# A nanobody against a Rhizobium DUF6894 protein

The nanobody covers a patch of strands and adjoining loops on a DUF6894 domain-containing protein from Rhizobium radiobacter. None of these binders has been made or assayed; every structure and binding effect is computed.

Target sequence: MPRYFFHVRDAEGLSVDTEGAMLSDDERACIEAVQAAREMLAEKILKNEVVDGAEFEVVRGDGVLVAKIPLKSVVRFE

Starting nanobody: QVQLVETGGGLVQPGGSLRLSCTASGFTGNAAQATWYRQAPGKQRELVAVILTYNDETNYTDSVRGRFTISRDNTKNMVYLQMNSLKPEDTAVYYCNVGNDDSWGQGTQVTVSS

This is the structural model for those sequences.
């Protein structure tokens, strides 16, 4: 199983995930990243914190950037 | 299998500098990141610096930011840590890691003492 890293980029810089997680494929990694983004966004809302354009950057163990997932992209407003 | 060899440690006075080197052999592909860790006696191994291979972006633990610089030479499978303005608190065994396997080298001792 490939290892995937879930870095968080915001206005202050990049928070690097040095441990990562073993996941079956890129699709699973993106699903996990979306879930993590939703949890982080919910926490910011509960704490009345600014969502400052933060995003997850999903990188596979061979160095390939798989996806960038902005926190604001994981909610729907209607 | 990846074999890691750290070199460049030694005894220096406070304010001094050292440059650590890491050779990663047996690595046949690109790694997502390269890291330096350190472990002082009686403490857990802690992150010092990381460099991401996809964009060469770096990050450092707060206690070394501005004093240490991580770099790499992909053509020689080498990772470096330039350590400036060394303090007694930097005394530790320093380890590198390339990729994210659980393999560790022997480390290289850095001792900062007057």
């Amino acid at each position: 199983m490939p290892r995937y890293f879930f870095h968080v980029r915001d206005a202050e810089g990049l928070s690097v995930d040095t441990e990562g997680a073993m996941l079956s494929d890129d699709e699973r990694a993106c699903i996990e990243a979306v879930q993590a983004a939703r949890e982080m966004l919910a926490e910011k809302i509960l704490k009345n914190e600014v969502v400052d354009g933060a995003e997850f950057e999903v990188v596979r163990g061979d160095g390939v950037l798989v996806a960038k997932i902005p926190l604001k992209s994981v909610v729907r407003f209607e | 299998q990846v074999q890691l060899v750290e070199t460049g440690g030694g005894l220096v006075q406070p304010g001094g500098s050292l440059r650590l080197s890491c050779t990663a052999s047996g690595f046949t592909g690109n790694a997502a990141q390269a890291t330096w860790y350190r472990q002082a006696p009686g403490k857990q191994r802690e992150l010092v610096a990381v460099i991401l291979t996809y964009n060469d972006e770096t990050n450092y633990t707060d206690s070394v930011r501005g004093r240490f610089t991580i770099s790499r030479d992909n053509t020689k499978n080498m990772v470096y840590l330039q350590m400036n303005s060394l303090k007694p608190e930097d005394t530790a065994v320093y380890y590198c890691n390339v990729g994210n396997d659980d393999s560790w080298g022997q480390g290289t001792q850095v001792t900062v003492s007057s």

Numbering is sequential along each chain, rather than by an antibody scheme. Substitutions are always in the binder, and each variant is built on and compared with the running best, initially the starting nanobody.

## 1. N30L/A32R/T35I/N59W

Binder Ala32 packs against target Phe5 and Gly61, sharing a backbone hydrogen bond with the latter. Binder Asn59 bonds to target Leu14's backbone, while Asn30 and Thr35 only graze the target. Does N30L/A32R/T35I/N59W bind more tightly or more loosely?

Prediction: Far more loosely, with no reliable docking. Arginine may crowd position 32, but no substitution is isolated.

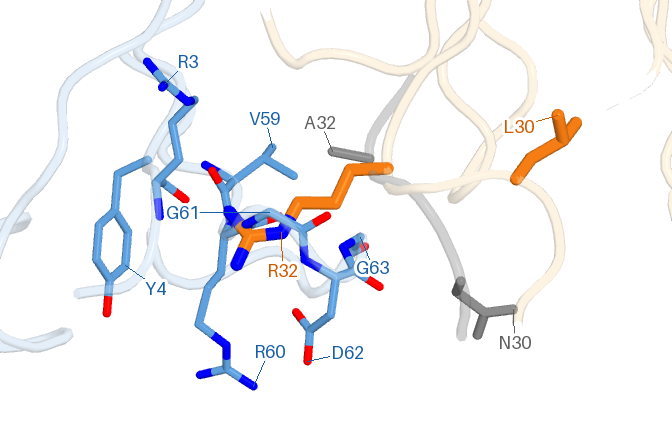
A32R and N30L overlaid on the earlier pose near target Gly61 and Asp62, with old side chains gray, new ones orange and target residues blue. Throughout, dashed lines are the polar contacts of just the one model drawn; the description keeps to bonds found in a majority of the models.

## 2. Q33R/L52F/Y54V/E57H

Binder Gln33 and Leu52 rest on target Phe5 and His7, respectively. Binder Tyr54 bonds to target Glu57 and covers Val59 and Leu65; the binder's own Glu57 forms a salt bridge with target Arg9. Is Q33R/L52F/Y54V/E57H better, worse or a tie?

Prediction: Much worse, with no convincing complex. Giving up aromatic packing and a charge pair together is a plausible cause.

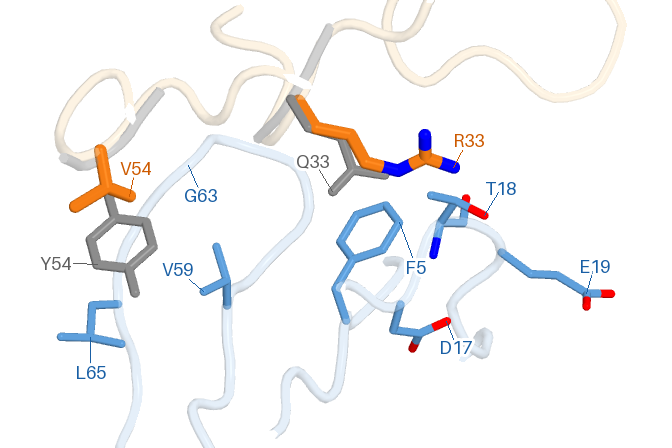
Y54V and Q33R overlaid on the earlier pose near target Phe5, Val59 and Leu65.

## 3. A31Y/Q33M/T53S/G99N

Binder Ala31 and Thr53 skim the target's Gly61–Gly63 loop, Gln33 meets target Phe5, and binder Gly99 has no steady partner. With A31Y/Q33M/T53S/G99N, does binding drop?

Prediction: No, it rises, and this becomes the running best. Binder Met33 touches target Phe5 and Thr18, while binder Asn99 packs on Phe5 and bonds to target Gly61's backbone. These added contacts may help, though credit cannot yet be divided.

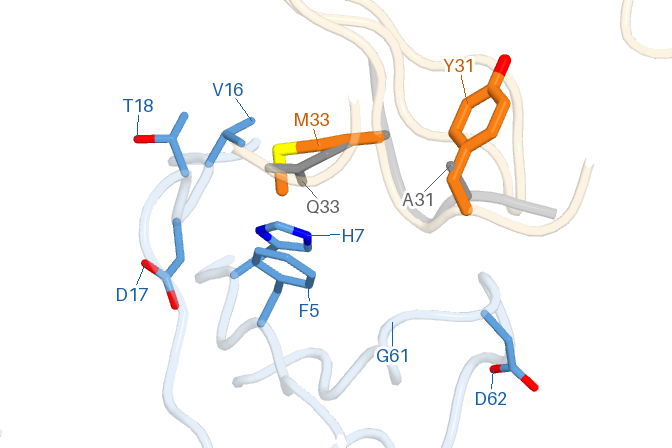
Q33M and A31Y beside target Phe5, Thr18 and Gly61.

## 4. L52A

Binder Leu52 lies against target His7 and Leu14. Does L52A tighten or loosen binding?

Prediction: It loosens it. Alanine merely brushes target Leu14 and Val16, and is probably too short to fill this largely nonpolar space.

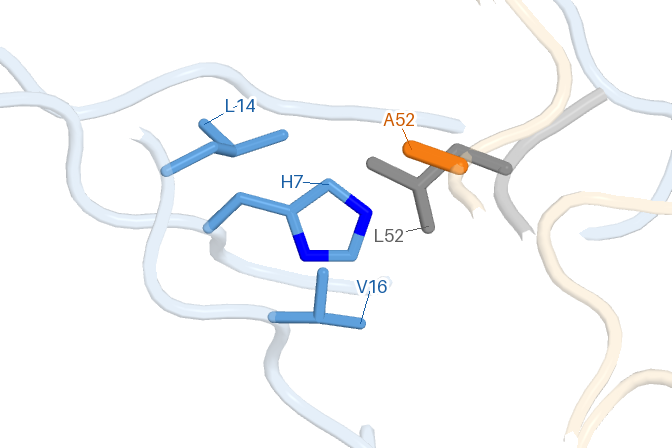
L52A with target His7, Leu14 and Val16.

## 5. N99T

Binder Asn99 contacts target Phe5 and Gly61. Is N99T better, worse or a tie?

Prediction: A tie, so asparagine stays. Threonine makes no lasting contact, but binder Asn100 now packs on target Phe5, perhaps compensating.

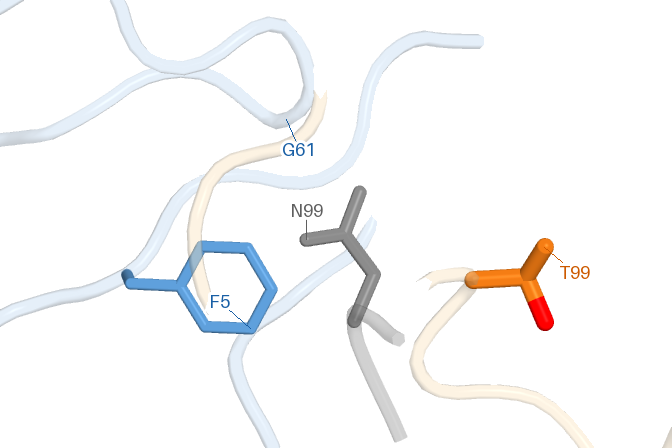
N99T with target Phe5 and Gly61.

## 6. Y31H/L52I/N99G/N100D

Binder Tyr31 skims the target's Gly61 loop, Leu52 meets target His7 and Leu14, Asn99 meets target Phe5 and Gly61, and Asn100 bonds to target Thr18's backbone. Would Y31H/L52I/N99G/N100D weaken binding?

Prediction: Yes. Binder Asp100 gains a salt bridge to target Arg3, and binder Ile52 trades target Leu14 for Val16. The backbone bonds from positions 99 and 100 disappear, which may outweigh the new charge pair.

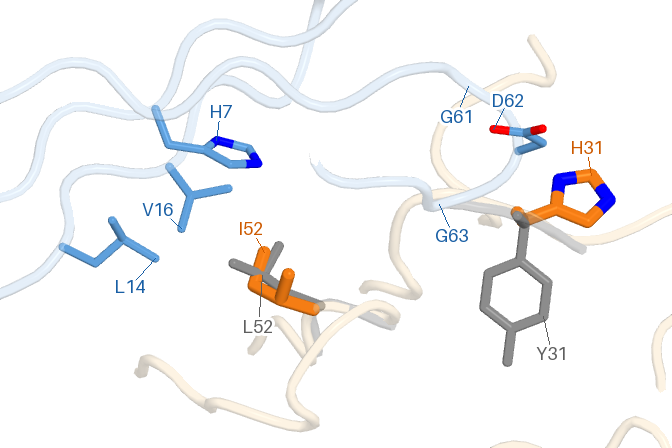
L52I and Y31H near target His7, Leu14, Val16 and Gly61.

## 7. A32Y

Binder Ala32 sits against target Phe5 and Gly61. Does A32Y bind more tightly or more loosely?

Prediction: Far more loosely, without a dependable pose. The two backbones come within hydrogen-bonding distance here, probably leaving no room for a ring.

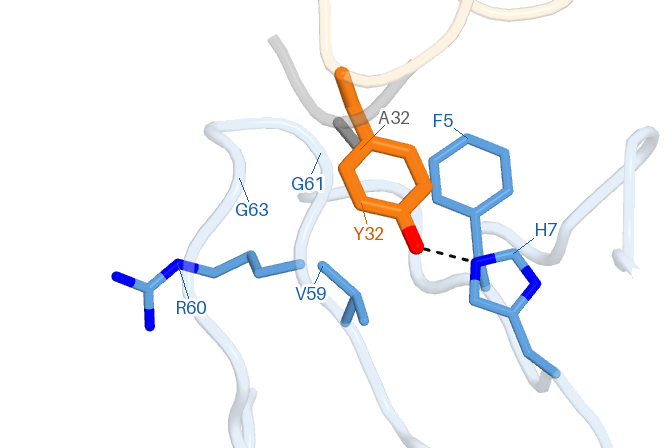
A32Y among target Phe5, His7, Val59 and Gly61.

## 8. V50E

Binder Val50 packs against target Val16. How does V50E rate: better, worse or tied?

Prediction: Much worse; no credible complex forms. Burying a carboxylate against a nonpolar side chain likely costs water contacts that nothing replaces.

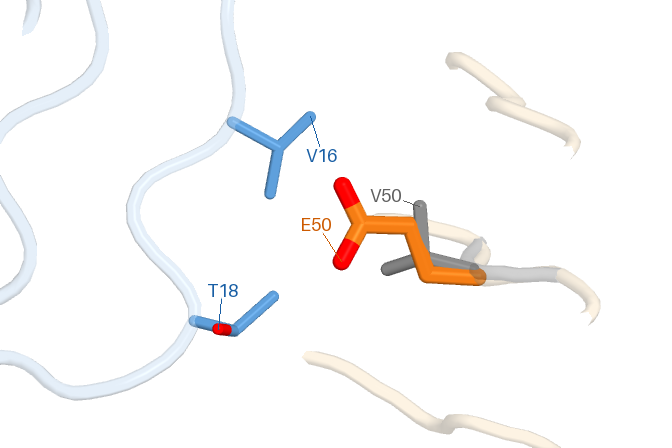
V50E overlaid on the earlier pose beside target Val16 and Thr18.

## 9. N99Y

Binder Asn99 lies on target Phe5 and bonds to Gly61. Suppose N99Y is introduced: does binding fall?

Prediction: Yes. Tyrosine hardly reaches target Phe5, and the Gly61 bond is gone. Threonine gives up those contacts and ties, so the ring's bulk may be the problem.

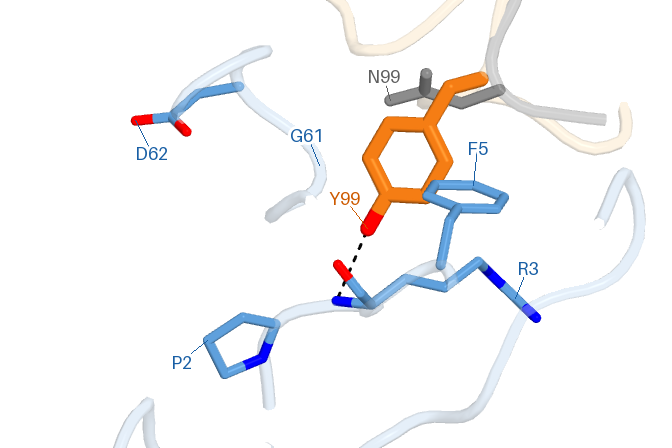
N99Y near target Arg3, Phe5 and Gly61.

## 10. M33Q

Binder Met33 packs against target Phe5 and Thr18. Is binding tighter or looser with M33Q, which restores the starting residue?

Prediction: Tighter, giving a new running best. Glutamine keeps the Phe5 contact and bonds to the backbone of target Asp17 and Thr18, so its amide likely suits this loop better than methionine does. Binder Asn99 also gains a backbone bond with target Arg3, and binder Asn100 shifts from target Thr18 to Glu19.

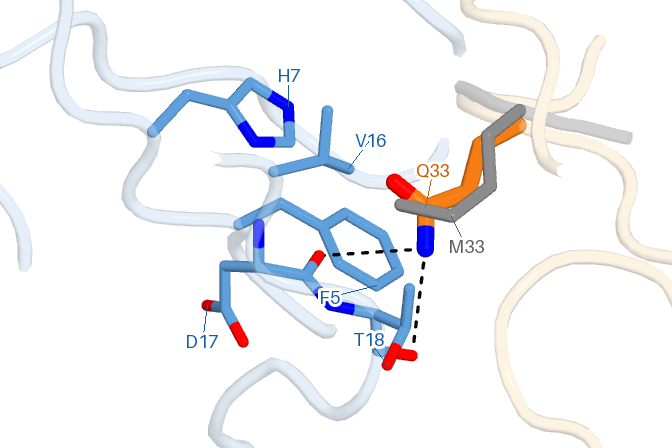
M33Q with target Phe5, Asp17 and Thr18.

## 11. Y31A

Binder Tyr31 lightly touches target Gly61, Asp62 and Gly63. Is Y31A better, worse or a tie?

Prediction: A tie, and tyrosine stays. Alanine grazes only Gly61, suggesting that the ring contributes little.

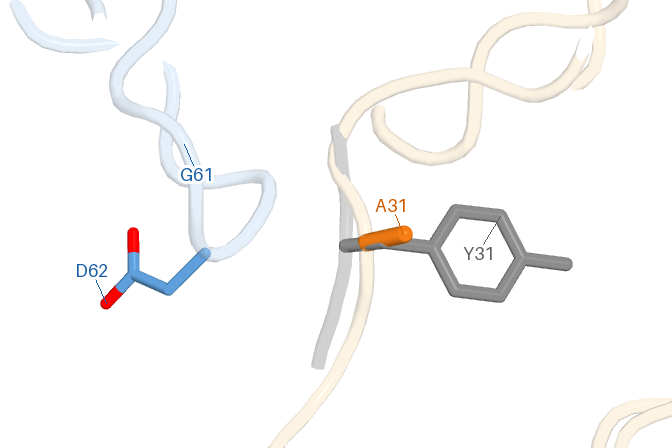
Y31A beside target Gly61 and Asp62.

## 12. N30W/Y54R/N55D/N99E

Binder Asn30 rests on target Asp62, and Tyr54 on target Glu57, Val59 and Leu65. Binder Asn55 grazes target Arg9, while Asn99 meets target Arg3, Phe5 and Gly61. Does N30W/Y54R/N55D/N99E reduce binding?

Prediction: Yes, sharply, leaving no trustworthy pose. Charges beside nonpolar target residues may be responsible, though the four effects cannot be separated.

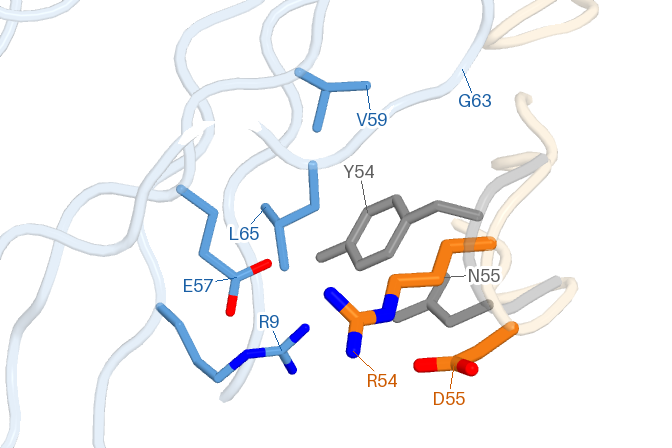
Y54R and N55D overlaid on the earlier pose near target Arg9, Glu57, Val59 and Leu65.

## 13. Q33G

Binder Gln33 spans target Phe5 and the Asp17–Thr18 backbone. Does Q33G bind more tightly or more loosely?

Prediction: Far more loosely, with no reliable docking. Glycine offers neither the packing that methionine and glutamine share nor an amide side chain, and probably leaves a gap.

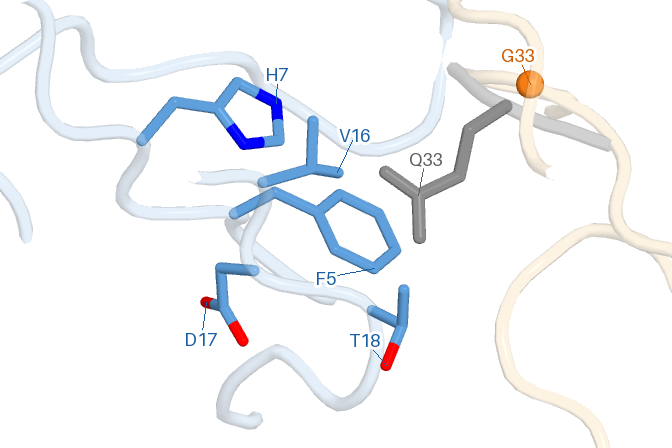
Q33G overlaid on the earlier pose near target Phe5, Asp17 and Thr18.

## 14. Y31F

Binder Tyr31 skims the target's Gly61–Gly63 loop. Is Y31F better, worse or level?

Prediction: Level, so the running best stands. Phenylalanine makes the same glancing contacts, and the hydroxyl appears dispensable.

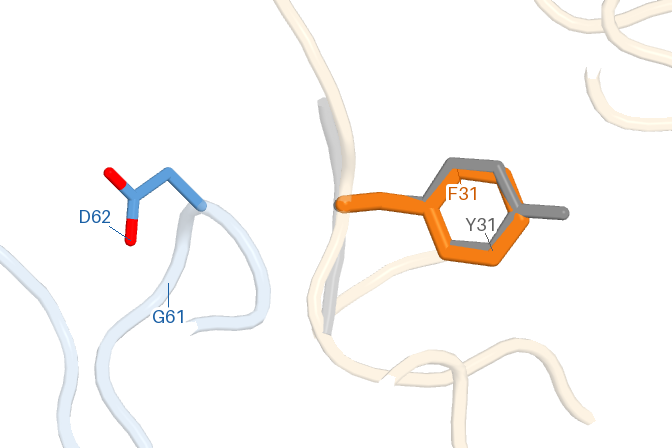
Y31F beside target Gly61 and Asp62.

## 15. S53Y

Binder Ser53 just reaches target Gly63. Assuming S53Y, does binding drop?

Prediction: No, it holds steady, and serine stays. Tyrosine finds no consistent partner, suggesting that its bulk lies outside the interface.

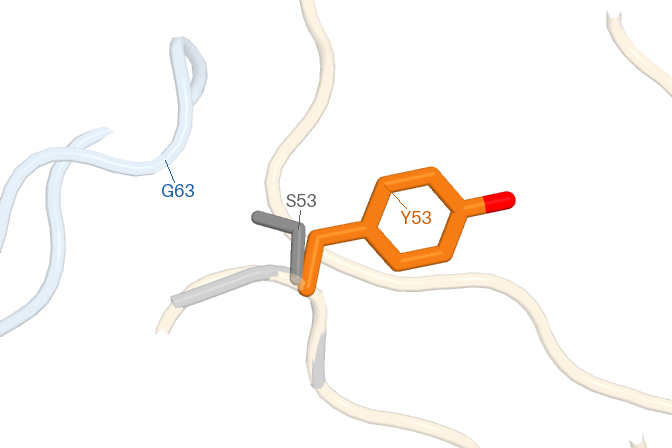
S53Y near target Gly63.

## 16. Y31L/V50H/Y54W/N100A

Binder Tyr31 skims the target's Gly61 loop, and Val50 meets target Val16. Binder Tyr54 contacts target Glu57, Val59 and Leu65, while Asn100 bonds to target Glu19's backbone. Is Y31L/V50H/Y54W/N100A a tighter or looser binder?

Prediction: Much looser, with no convincing complex. V50H is a suspect, given glutamate's result there, but the other substitutions may contribute.

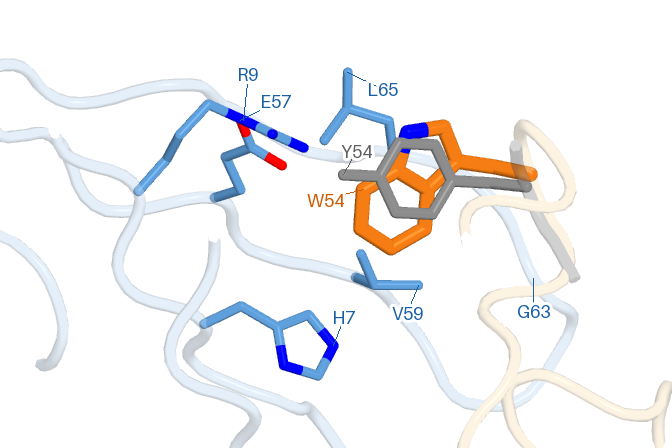
Y54W among target Arg9, Glu57, Val59 and Leu65.

## 17. S53T

Binder Ser53 makes only slight contact with target Gly63. Is S53T, a return to the starting residue, better, worse or a tie?

Prediction: Better, and it becomes the running best. Threonine touches Gly63 just as lightly, so the contacts do not explain the gain.

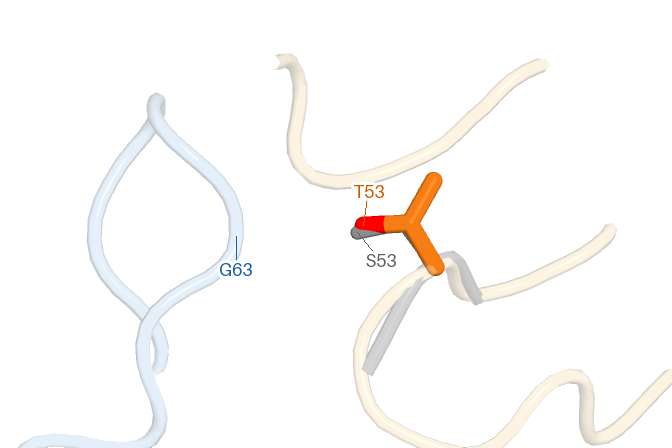
S53T near target Gly63.

## 18. V50K

Binder Val50 rests on target Val16. Would binding fall with V50K?

Prediction: Yes, steeply, and no dependable pose remains. Both charges now fare badly here, suggesting a need for a compact, nonpolar side chain.

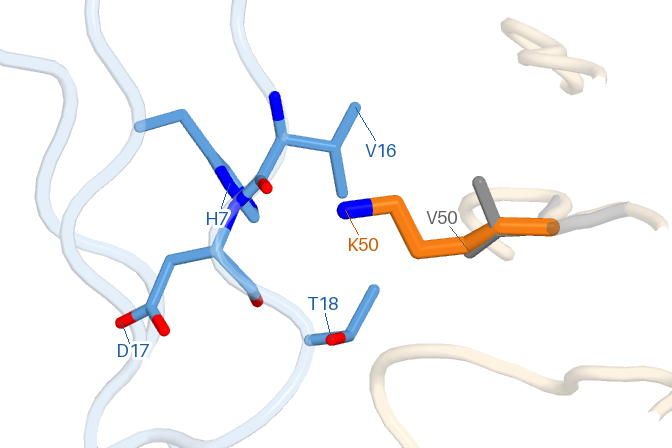
V50K overlaid on the earlier pose near target His7, Val16 and Thr18.

## 19. N59K

Binder Asn59 bonds to target Leu14's backbone. Does N59K bind more tightly or more loosely?

Prediction: Neither; it binds about as well, and asparagine stays. Lysine keeps the bond and adds packing on target Val16 without clear benefit, so either hydrogen-bond donor seems to serve.

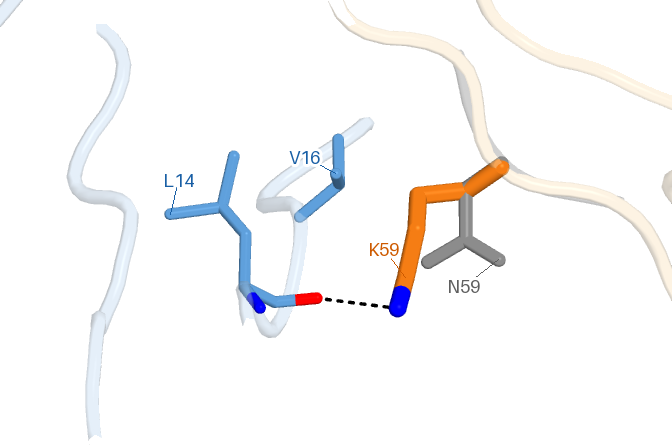
N59K with target Leu14 and Val16.

## What does this target want from a binder?

The best design overall is variant 17, which has a confidently modelled interface and is predicted to bind far better than the start.

Final nanobody: QVQLVETGGGLVQPGGSLRLSCTASGFTGNYAQATWYRQAPGKQRELVAVILTYNDETNYTDSVRGRFTISRDNTKNMVYLQMNSLKPEDTAVYYCNVNNDDSWGQGTQVTVSS

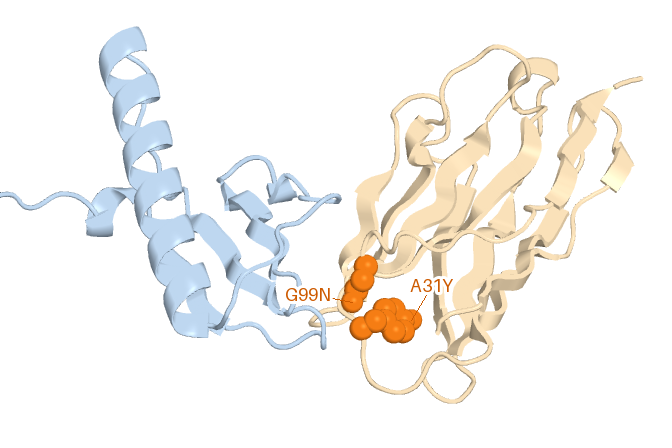
The final complex, with the target pale blue, the binder pale orange and side chains that differ from the start as orange spheres.

Only A31Y/G99N separates it from the start. Since reverting position 31 ties, G99N is the likelier source of the predicted gain.

Around target Phe5, the predictions favor a small binder residue at 32, glutamine at 33 to reach the Asp17–Thr18 backbone, and a compact polar residue at 99, asparagine or threonine. Over target Val16 and His7, they favor nonpolar packing from binder Val50 and Leu52.

Binder Tyr54 and Glu57 engage target Arg9, with Tyr54 also covering target Val59 and Leu65, and binder Asn100 holds the backbone of target Glu19. These three are changed only in combinations, so their individual worth is uncertain. Position 31 tolerates alanine or an aromatic ring, 59 accepts asparagine or lysine, and threonine is preferred at 53 for reasons that remain unclear.

The predictions argue against tyrosine at 32 or 99, either charge at 50, and trimming away the side chains at 33 or 52.